The target was a NUDIX domain-containing protein from Hyphomicrobiales, possibly represented here by a single domain. Its site spanned several strands, the neighbouring loops and a short stretch of helix, and the binder was a 67-residue minibinder with two helices.

Target sequence: MPSAPQRAVSAAIFDKGRFLLVRRGRPPAFGLYAFPGGRVEEGETLENAVRREVMEETGAMLREIRHVVDLEVGSEEEEQRIEFILSVHAAAFAGGTIQAGDDADAAGWFTIEEMEPLPLAGSVLEIARQLAAEPRPASNEDTPCSRSNSDGSITQ

Starting design: QPFYEYNTKLHFDDPEIQKVYDEYYKRFQKVKKEYKASGEKDPKLREELKDLFDDLIMIMIDYAQLQ

The predicted pose of the binder on its target:
Amino acid sequence: MPSAPQRAVSAAIFDKGRFLLVRRGRPPAFGLYAFPGGRVEEGETLENAVRREVMEETGAMLREIRHVVDLEVGSEEEEQRIEFILSVHAAAFAGGTIQAGDDADAAGWFTIEEMEPLPLAGSVLEIARQLAAEPRPASNEDTPCSRSNSDGSITQ
Amino acid sequence: QPFYEYNTKLHFDDPEIQKVYDEYYKRFQKVKKEYKASGEKDPKLREELKDLFDDLIMIMIDYAQLQ
């Protein structure tokens, strides 16, 4: 029986109007910018693989990880059988010091406009544009934080 | 299944990607034969297989994103 397809993850990480990209340090995509990502290990959930690979490649901590799209690679020889699936995720930045690591030779934050002249992996800009256009739910924590009451006369 | 049982060779419609993939795939198969000959117990060969497999997966990620 044919084995299940191999699976990997990537993450489009958003913060303050910017996406976190890594520059590939190895062929075939040497010098191209892409979302961070890597292999799903045995027994590992997709979410845990995202957290682990992003930490290894960039140092970023994440929140609100969600699946966006699967990019499938098939065999040309075997009736369009799917051999590999890249599960692309979106996430919000939750902290950490950004530093390129593992197979990446640079990491950084880019607006959509800054991405346009970059040597990008092909789908990266399209996915970033789609995510930047998504509406965001309001939070009940959006009340302005004030360190002062302008008067101290509160206890009723 | 364990990663060192991987034996599917992929074909890409990008000759540059295919060339890099074929080199790593050949190395993976060679080390896999050595690992099996060791009785699947040599930790250095197992670690080398893991590294080559991670490299093969990164090539597939690159291809998928370039589409």
């Amino acid at each position: 029986m044919p084995s299940a397809p191999q699976r990997a993850v990537s993450a489009a990480i958003f913060d303050k109007g910017r996406f976190l990209l890594v520059r590939r340090g190895r062929p075939p995509a040497f010098g191209l910018y892409a979302f961070p990502g890597g292999r799903v290990e045995e027994g590992e959930t997709l979410e845990n693989a995202v957290r682990r690979e992003v930490m290894e490649e960039t140092g970023a901590m994440l929140r609100e990880i969600r699946h966006v799209v699967d990019l499938e690679v098939g065999s040309e020889e075997e009736e369009q059988r799917i051999e590999f699936i890249l599960s692309v995720h979106a996430a919000a930045f939750a902290g950490g010091t950004i530093q390129a690591g593992d197979d990446a030779d640079a990491a950084g934050w880019f607006t959509i406009e800054e991405m346009e002249p970059l040597p990008l992996a092909g789908s990266v800009l399209e996915i970033a544009r789609q995510l930047a256009a998504e509406p965001r739910p309001a939070s009940n924590e959006d009340t302005p934080c004030s360190r002062s009451n302008s008067d101290g006369s509160i206890t009723q | 299944q364990p990663f060192y049982e991987y034996n599917t060779k992929l074909h890409f419609d990008d000759p540059e990607i295919q060339k890099v993939y074929d080199e790593y795939y050949k190395r993976f198969q060679k080390v896999k034969k050595e690992y099996k000959a060791s009785g699947e117990k040599d930790p250095k060969l197992r670690e080398e297989l893991k590294d080559l497999f991670d490299d093969l997966i990164m090539i597939m990620i690159d291809y998928a994103q370039l589409q």

All structures and effects on binding were computed, not measured. Each step modified the reference, meaning the best design up to that point, and was judged against it.

With Y6H+D54Q, in step 1, the binder likely ranked below the reference. Asp54, in its second helix, had formed a salt bridge with target Arg39, which neutral glutamine only grazed. In the binder's opening loop, His6 traded tyrosine's packing against target Gln6 for a backbone hydrogen bond to it and contact with Ser3. The lost charge pair was a plausible cost.

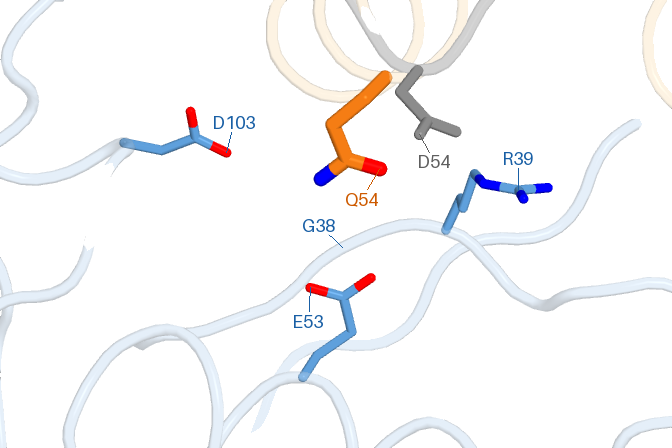
D54Q near target Gly38, Arg39 and Asp103, with the old side chain gray, the new one orange and target residues blue. Dashes in these pictures mark polar contacts in a single prediction; some don't hold up in repeat predictions, and the text doesn't count them.

For K50R+I61M, in step 2, predicted affinity improved over the reference. Arg50 kept a positive charge near target Arg39, and Met61 met the same target residues as isoleucine: Ala8, Gly38, Phe84 and Leu86. Flexible, unbranched methionine may have fitted this nonpolar patch better, though neither substitution was tested alone. Binder Asp55 also gained a salt bridge to target Arg24. Both substitutions were carried into the new reference.

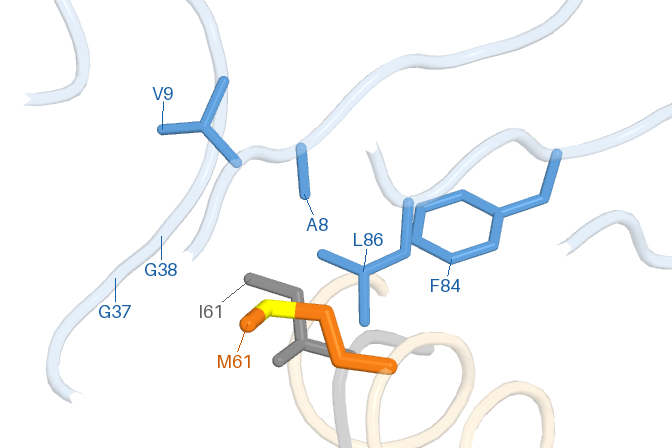
I61M among target Ala8, Gly38, Phe84 and Leu86.

The Y6Q+Y24F variant of step 3 was modelled as a much weaker binder than the reference. The new glutamine hydrogen-bonded to target Gln6, where tyrosine had packed. In the first helix, Tyr24 had rested against target Pro28, but phenylalanine held no lasting contact, and binder Asp55 lost Pro28 and Arg24. The tyrosine hydroxyl may have helped seat that target loop.

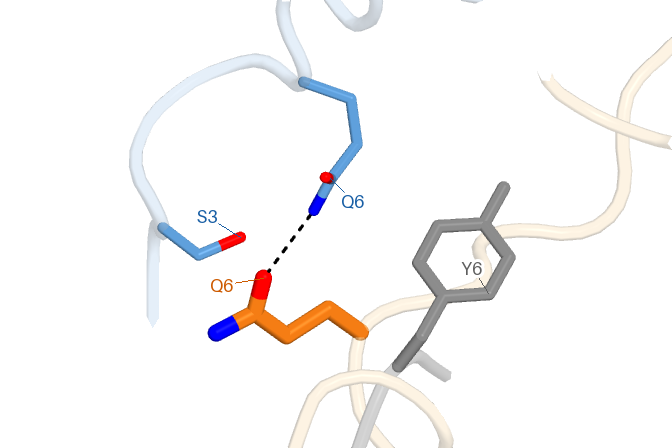
Y6Q beside target Ser3 and Gln6.

Step 4 changed the binder by Q1R+D62F, and the predicted result was impaired binding. Position 1 stayed peripheral. Asp62 had hardly reached the target in the reference, whereas Phe62 lay against target Arg24, Ala29, Leu32, Ala34 and Ala121 and made a backbone hydrogen bond with Gly122. Binder Tyr6, Met58 and Tyr63 lost contacts, however, so filling this space may have disturbed the fit elsewhere.

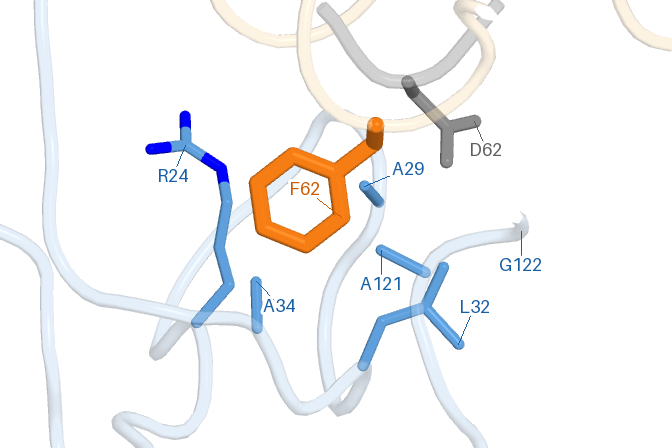
D62F with target Arg24, Ala29, Leu32, Ala34, Ala121 and Gly122.

When F3K+T8R was introduced in step 5, binding was predicted to weaken. Phe3 had made a backbone hydrogen bond to target Glu42, while lysine found no stable partner. Replacing the marginal Thr8, arginine formed salt bridges with target Glu78 and Glu83 but also approached the like-charged Arg81. Such exposed charge pairs may have been worth too little to offset the losses, which included binder Tyr6's packing.

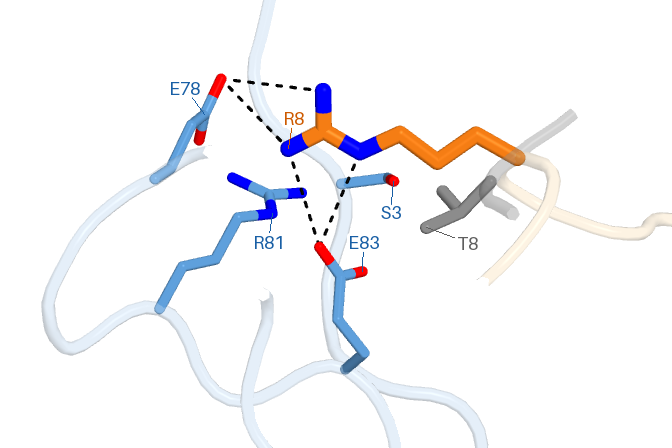
T8R near target Glu78, Arg81 and Glu83.

With L10I+I57Y, in step 6, the binder likely ranked far below the reference. Ile10 touched target Glu83 as leucine had. Tyr57 kept isoleucine's contacts with target Gln6, Arg39 and Phe84 and added a hydrogen bond to Gln6. These contacts did not explain the drop, although a ring may have been too bulky in the middle of the interface.

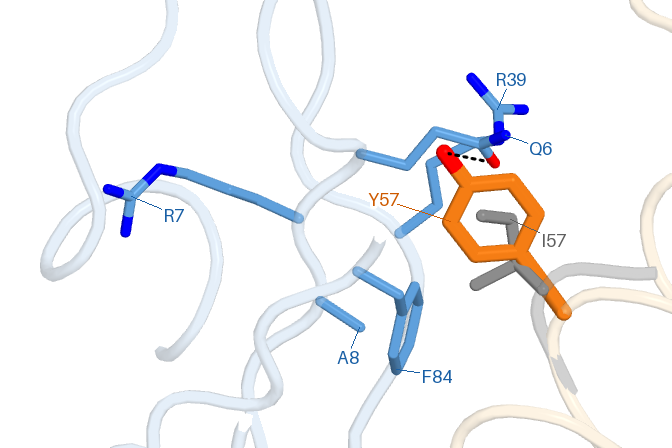
I57Y among target Gln6, Arg39 and Phe84.

For T8L+A64L, in step 7, predicted affinity fell sharply from the reference. Leu8 made no sustained target contact. Ala64 had sat against target Leu71 and Phe84, and leucine reached Val73 too, but the binder shifted, separating its Ile57 from target Arg39 and its Met61 from Phe84. The larger side chain probably acted as a wedge.

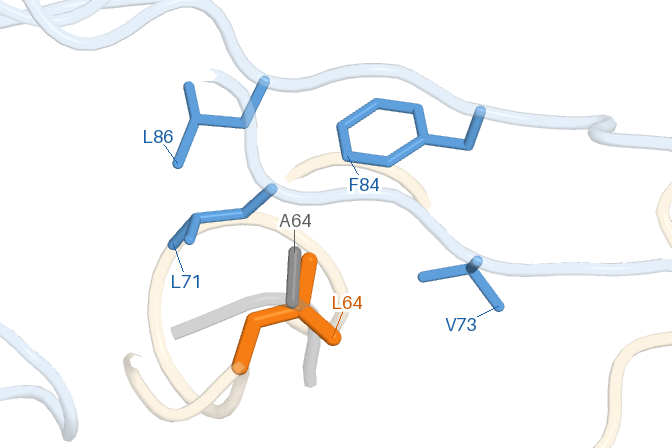
A64L facing target Leu71, Val73, Phe84 and Leu86.

The D55E+Q65R variant of step 8 was computed to be a far weaker binder than the reference. Glu55 preserved aspartate's salt bridges to target Arg24 and Arg26, but left Pro28 and came near the acidic Asp103. Arg65 kept glutamine's contact with target Leu86 and backbone bond to Ser123, adding contacts with Ala34 and Ala121 and bonds to the Phe35 and Gly122 backbones. Charge repulsion at 55 or a partly buried charge at 65 could have outweighed these gains.

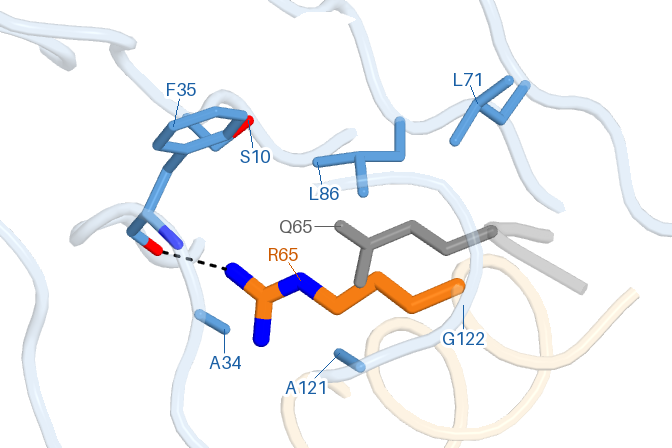
Q65R with target Ala34, Phe35, Leu86, Ala121 and Gly122.

Step 9 changed the binder by P2E+L10F, and modelled binding suffered. Pro2 had brushed target Glu42, and glutamate made no persistent contact. Phe10 added target Val73 to leucine's contact with Glu83, while binder Asp55 lost its bridge to Arg24. The local changes offered no clear explanation.

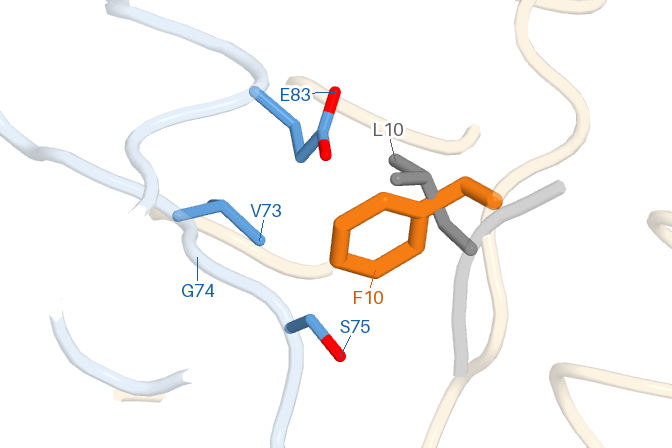
L10F near target Val73 and Glu83.

Once H11N+A64V was introduced in step 10, binding was expected to weaken greatly. Asn11 lay against target Glu76 just as histidine had. Val64 added target Val73 and Leu86 to alanine's partners, but binder Asp55 lost Arg24 and Met58 lost Pro28. Together with step 7, this suggested little room at position 64, and valine is also a poorer helix former than alanine.

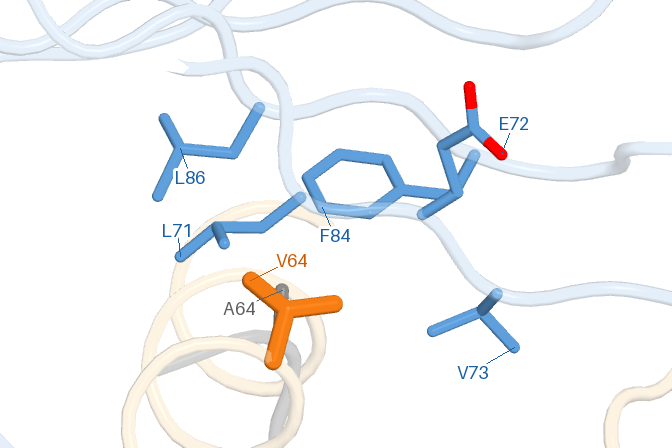
A64V against target Leu71, Val73, Phe84 and Leu86.

With I57W+I59M, in step 11, the binder likely ranked well beneath the reference. Met59 retained isoleucine's contact with target Pro28, and Trp57 added target Ala8 to its position's partners. One helical turn away, binder Phe53 lost target Gln6 and Arg39, and Asp54 lost its salt bridge. The large indole seemed to crowd out its neighbours, in keeping with the result for tyrosine.

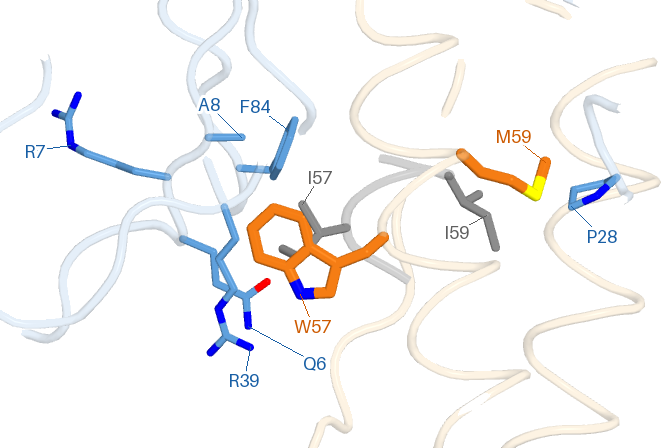
I57W+I59M with target Gln6, Ala8, Pro28, Arg39 and Phe84.

For Y24A+I59L, in step 12, predicted affinity was greatly diminished versus the reference. Leu59 still met target Pro28, but Ala24 gave up tyrosine's contact with it. Binder Asp55 again lost target Arg24, and Tyr63 and Ala64 lost contacts too. As in step 3, removing Tyr24 may have loosened the hold on the Pro28 loop, although a cost from leucine could not be excluded.

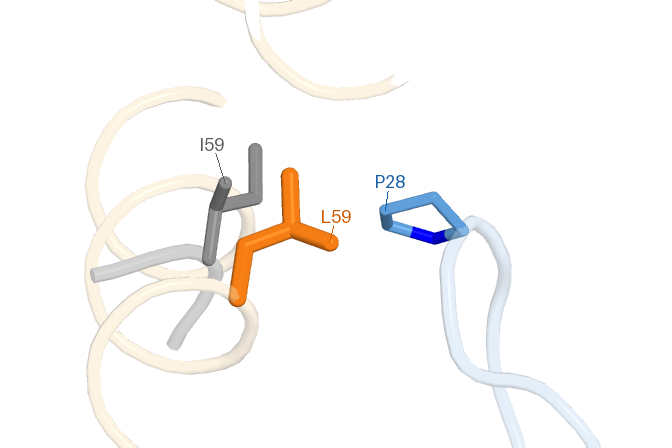
I59L beside target Pro28.

The Y6E+Q65K variant of step 13 was a weaker predicted binder than the reference. Glu6 lost tyrosine's packing against target Gln6. Lys65 only skimmed the surface, giving up glutamine's contacts with target Leu86 and Gly122 and its backbone bond to Ser123. The binder moved, and its Asp54 and Asp55 lost their bridges to Arg39 and Arg24. As with arginine, a positive charge appeared ill suited to position 65.

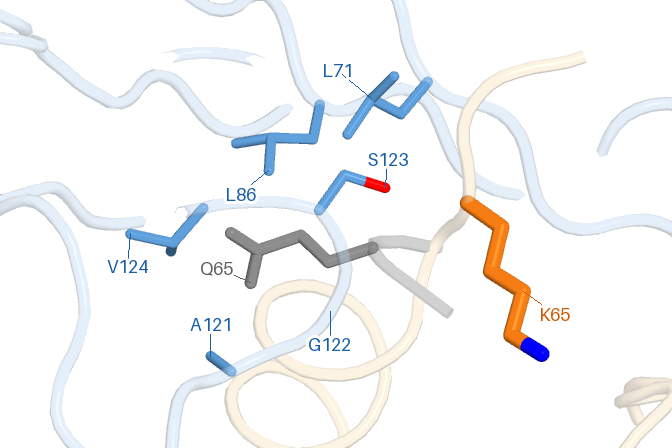
Q65K near target Leu71, Leu86, Gly122 and Ser123.

Step 14 changed the binder by F53I+D55Q, and a large predicted loss of binding followed. Phe53 had covered target Gln6 and Arg39, while the smaller isoleucine reached only Arg39. Gln55 touched target Arg26 but lacked both of aspartate's salt bridges. Binder Asp62 picked up Arg24, apparently without making up for the lost ring and charge.

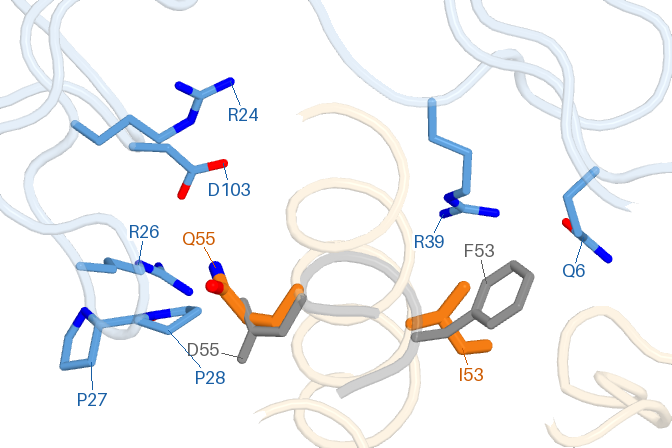
F53I+D55Q with target Gln6, Arg24, Arg26, Pro28 and Arg39.

When D55N+Q65L was introduced in step 15, binding was predicted to weaken substantially. Asn55, close to aspartate in size but neutral, lost both salt bridges, and binder Tyr24 and Met58 came off target Pro28. Leu65 kept target Leu86 and the Ser123 backbone bond but lost Gly122. With steps 8 and 14, this implied that both charge and short reach mattered at 55, though the position was never changed alone.

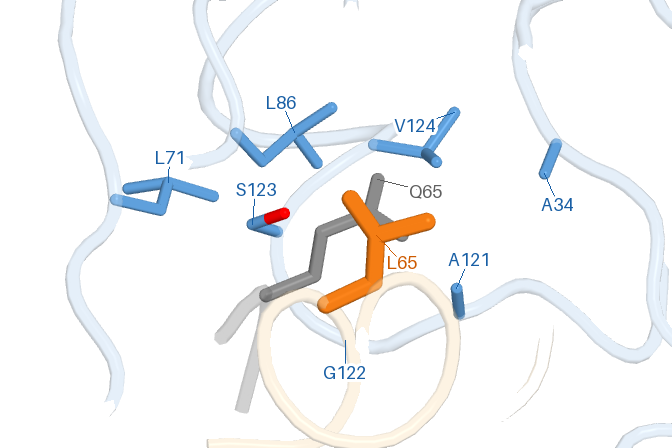
Q65L near target Leu86, Gly122 and Ser123.

With F12L+M58F, in step 16, the binder likely ranked above the reference. Leu12, like phenylalanine before it, scarcely met target Val73. Phe58 kept methionine's contacts with target Arg24 and Pro28 and added Ala29, while binder Gln65 gained a further hydrogen bond to Ser123. A flat ring suits proline and arginine surfaces, making Phe58 the more plausible contributor, though it was not isolated. Both substitutions joined the reference.

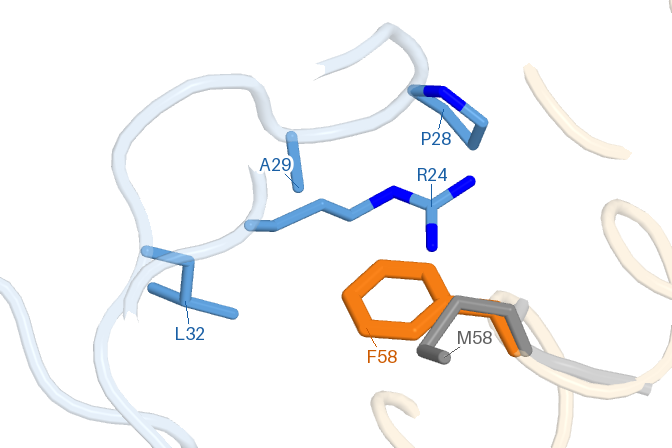
M58F against target Arg24, Pro28 and Ala29.

For H11R+F58E, in step 17, predicted affinity declined from the new reference. Arg11 kept histidine's contact with target Glu76, and Glu58 touched only target Arg24, yet neither formed a salt bridge. The ring's contacts with Pro28 and Ala29 disappeared, as did binder Gln65's extra bond to Ser123. Position 58 therefore seemed to need nonpolar surface more than a complementary charge.

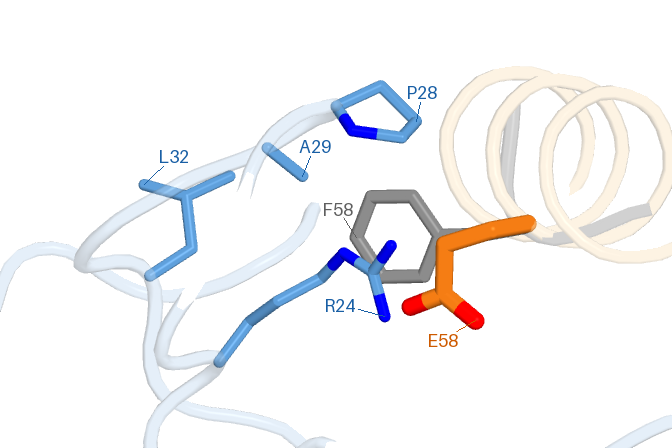
F58E near target Arg24, Pro28 and Ala29.

The best design overall came from step 16 and carried F12L+K50R+M58F+I61M. It ranked far above the starting design in predicted binding, and its interface was modelled with confidence.

Final design: QPFYEYNTKLHLDDPEIQKVYDEYYKRFQKVKKEYKASGEKDPKLREELRDLFDDLIFIMMDYAQLQ

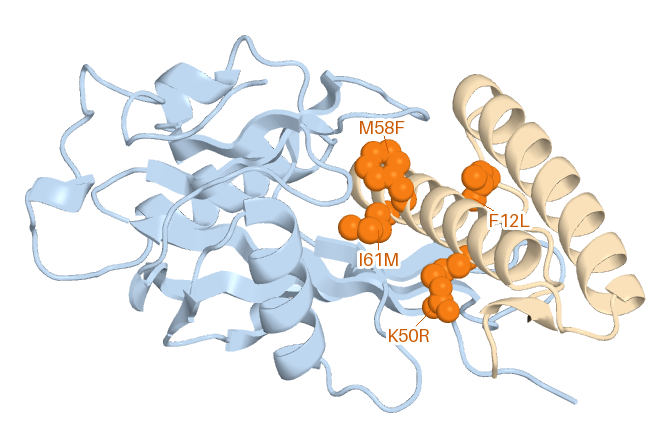
The final complex, with the target pale blue, the binder pale orange and side chains that differ from the start as orange spheres.

The predictions favored an interface carried by the binder's second helix, although paired substitutions left each preference an inference. Along the target's strands, they favored binder Phe53 over Gln6 and Arg39, a medium aliphatic Ile57 beside it, flexible Met61 in the patch around Ala8, Phe84 and Leu86, and small Ala64 against Leu71 and Phe84. The target's Pro28 loop was best served by aromatic Phe58 and Tyr24, along with Ile59. The preferred polar anchors were binder Asp54 for target Arg39, the short acidic Asp55 for Arg24 and Arg26, and neutral Gln65 for Ser123. In the opening loop, every variant lacking Tyr6 ranked lower, while Leu12 and the helix's Arg50 came with predicted gains but had no clear role.

The changes to avoid, on these predictions, were rings at binder positions 57 and 62, anything larger than alanine at 64, neutral replacements at 54 or 55, extra length at 55, an acid at 58, a positive charge or leucine at 65, and loss of Tyr24. Added contacts were a poor guide on their own, since bulkier side chains often gained partners while established contacts elsewhere were lost.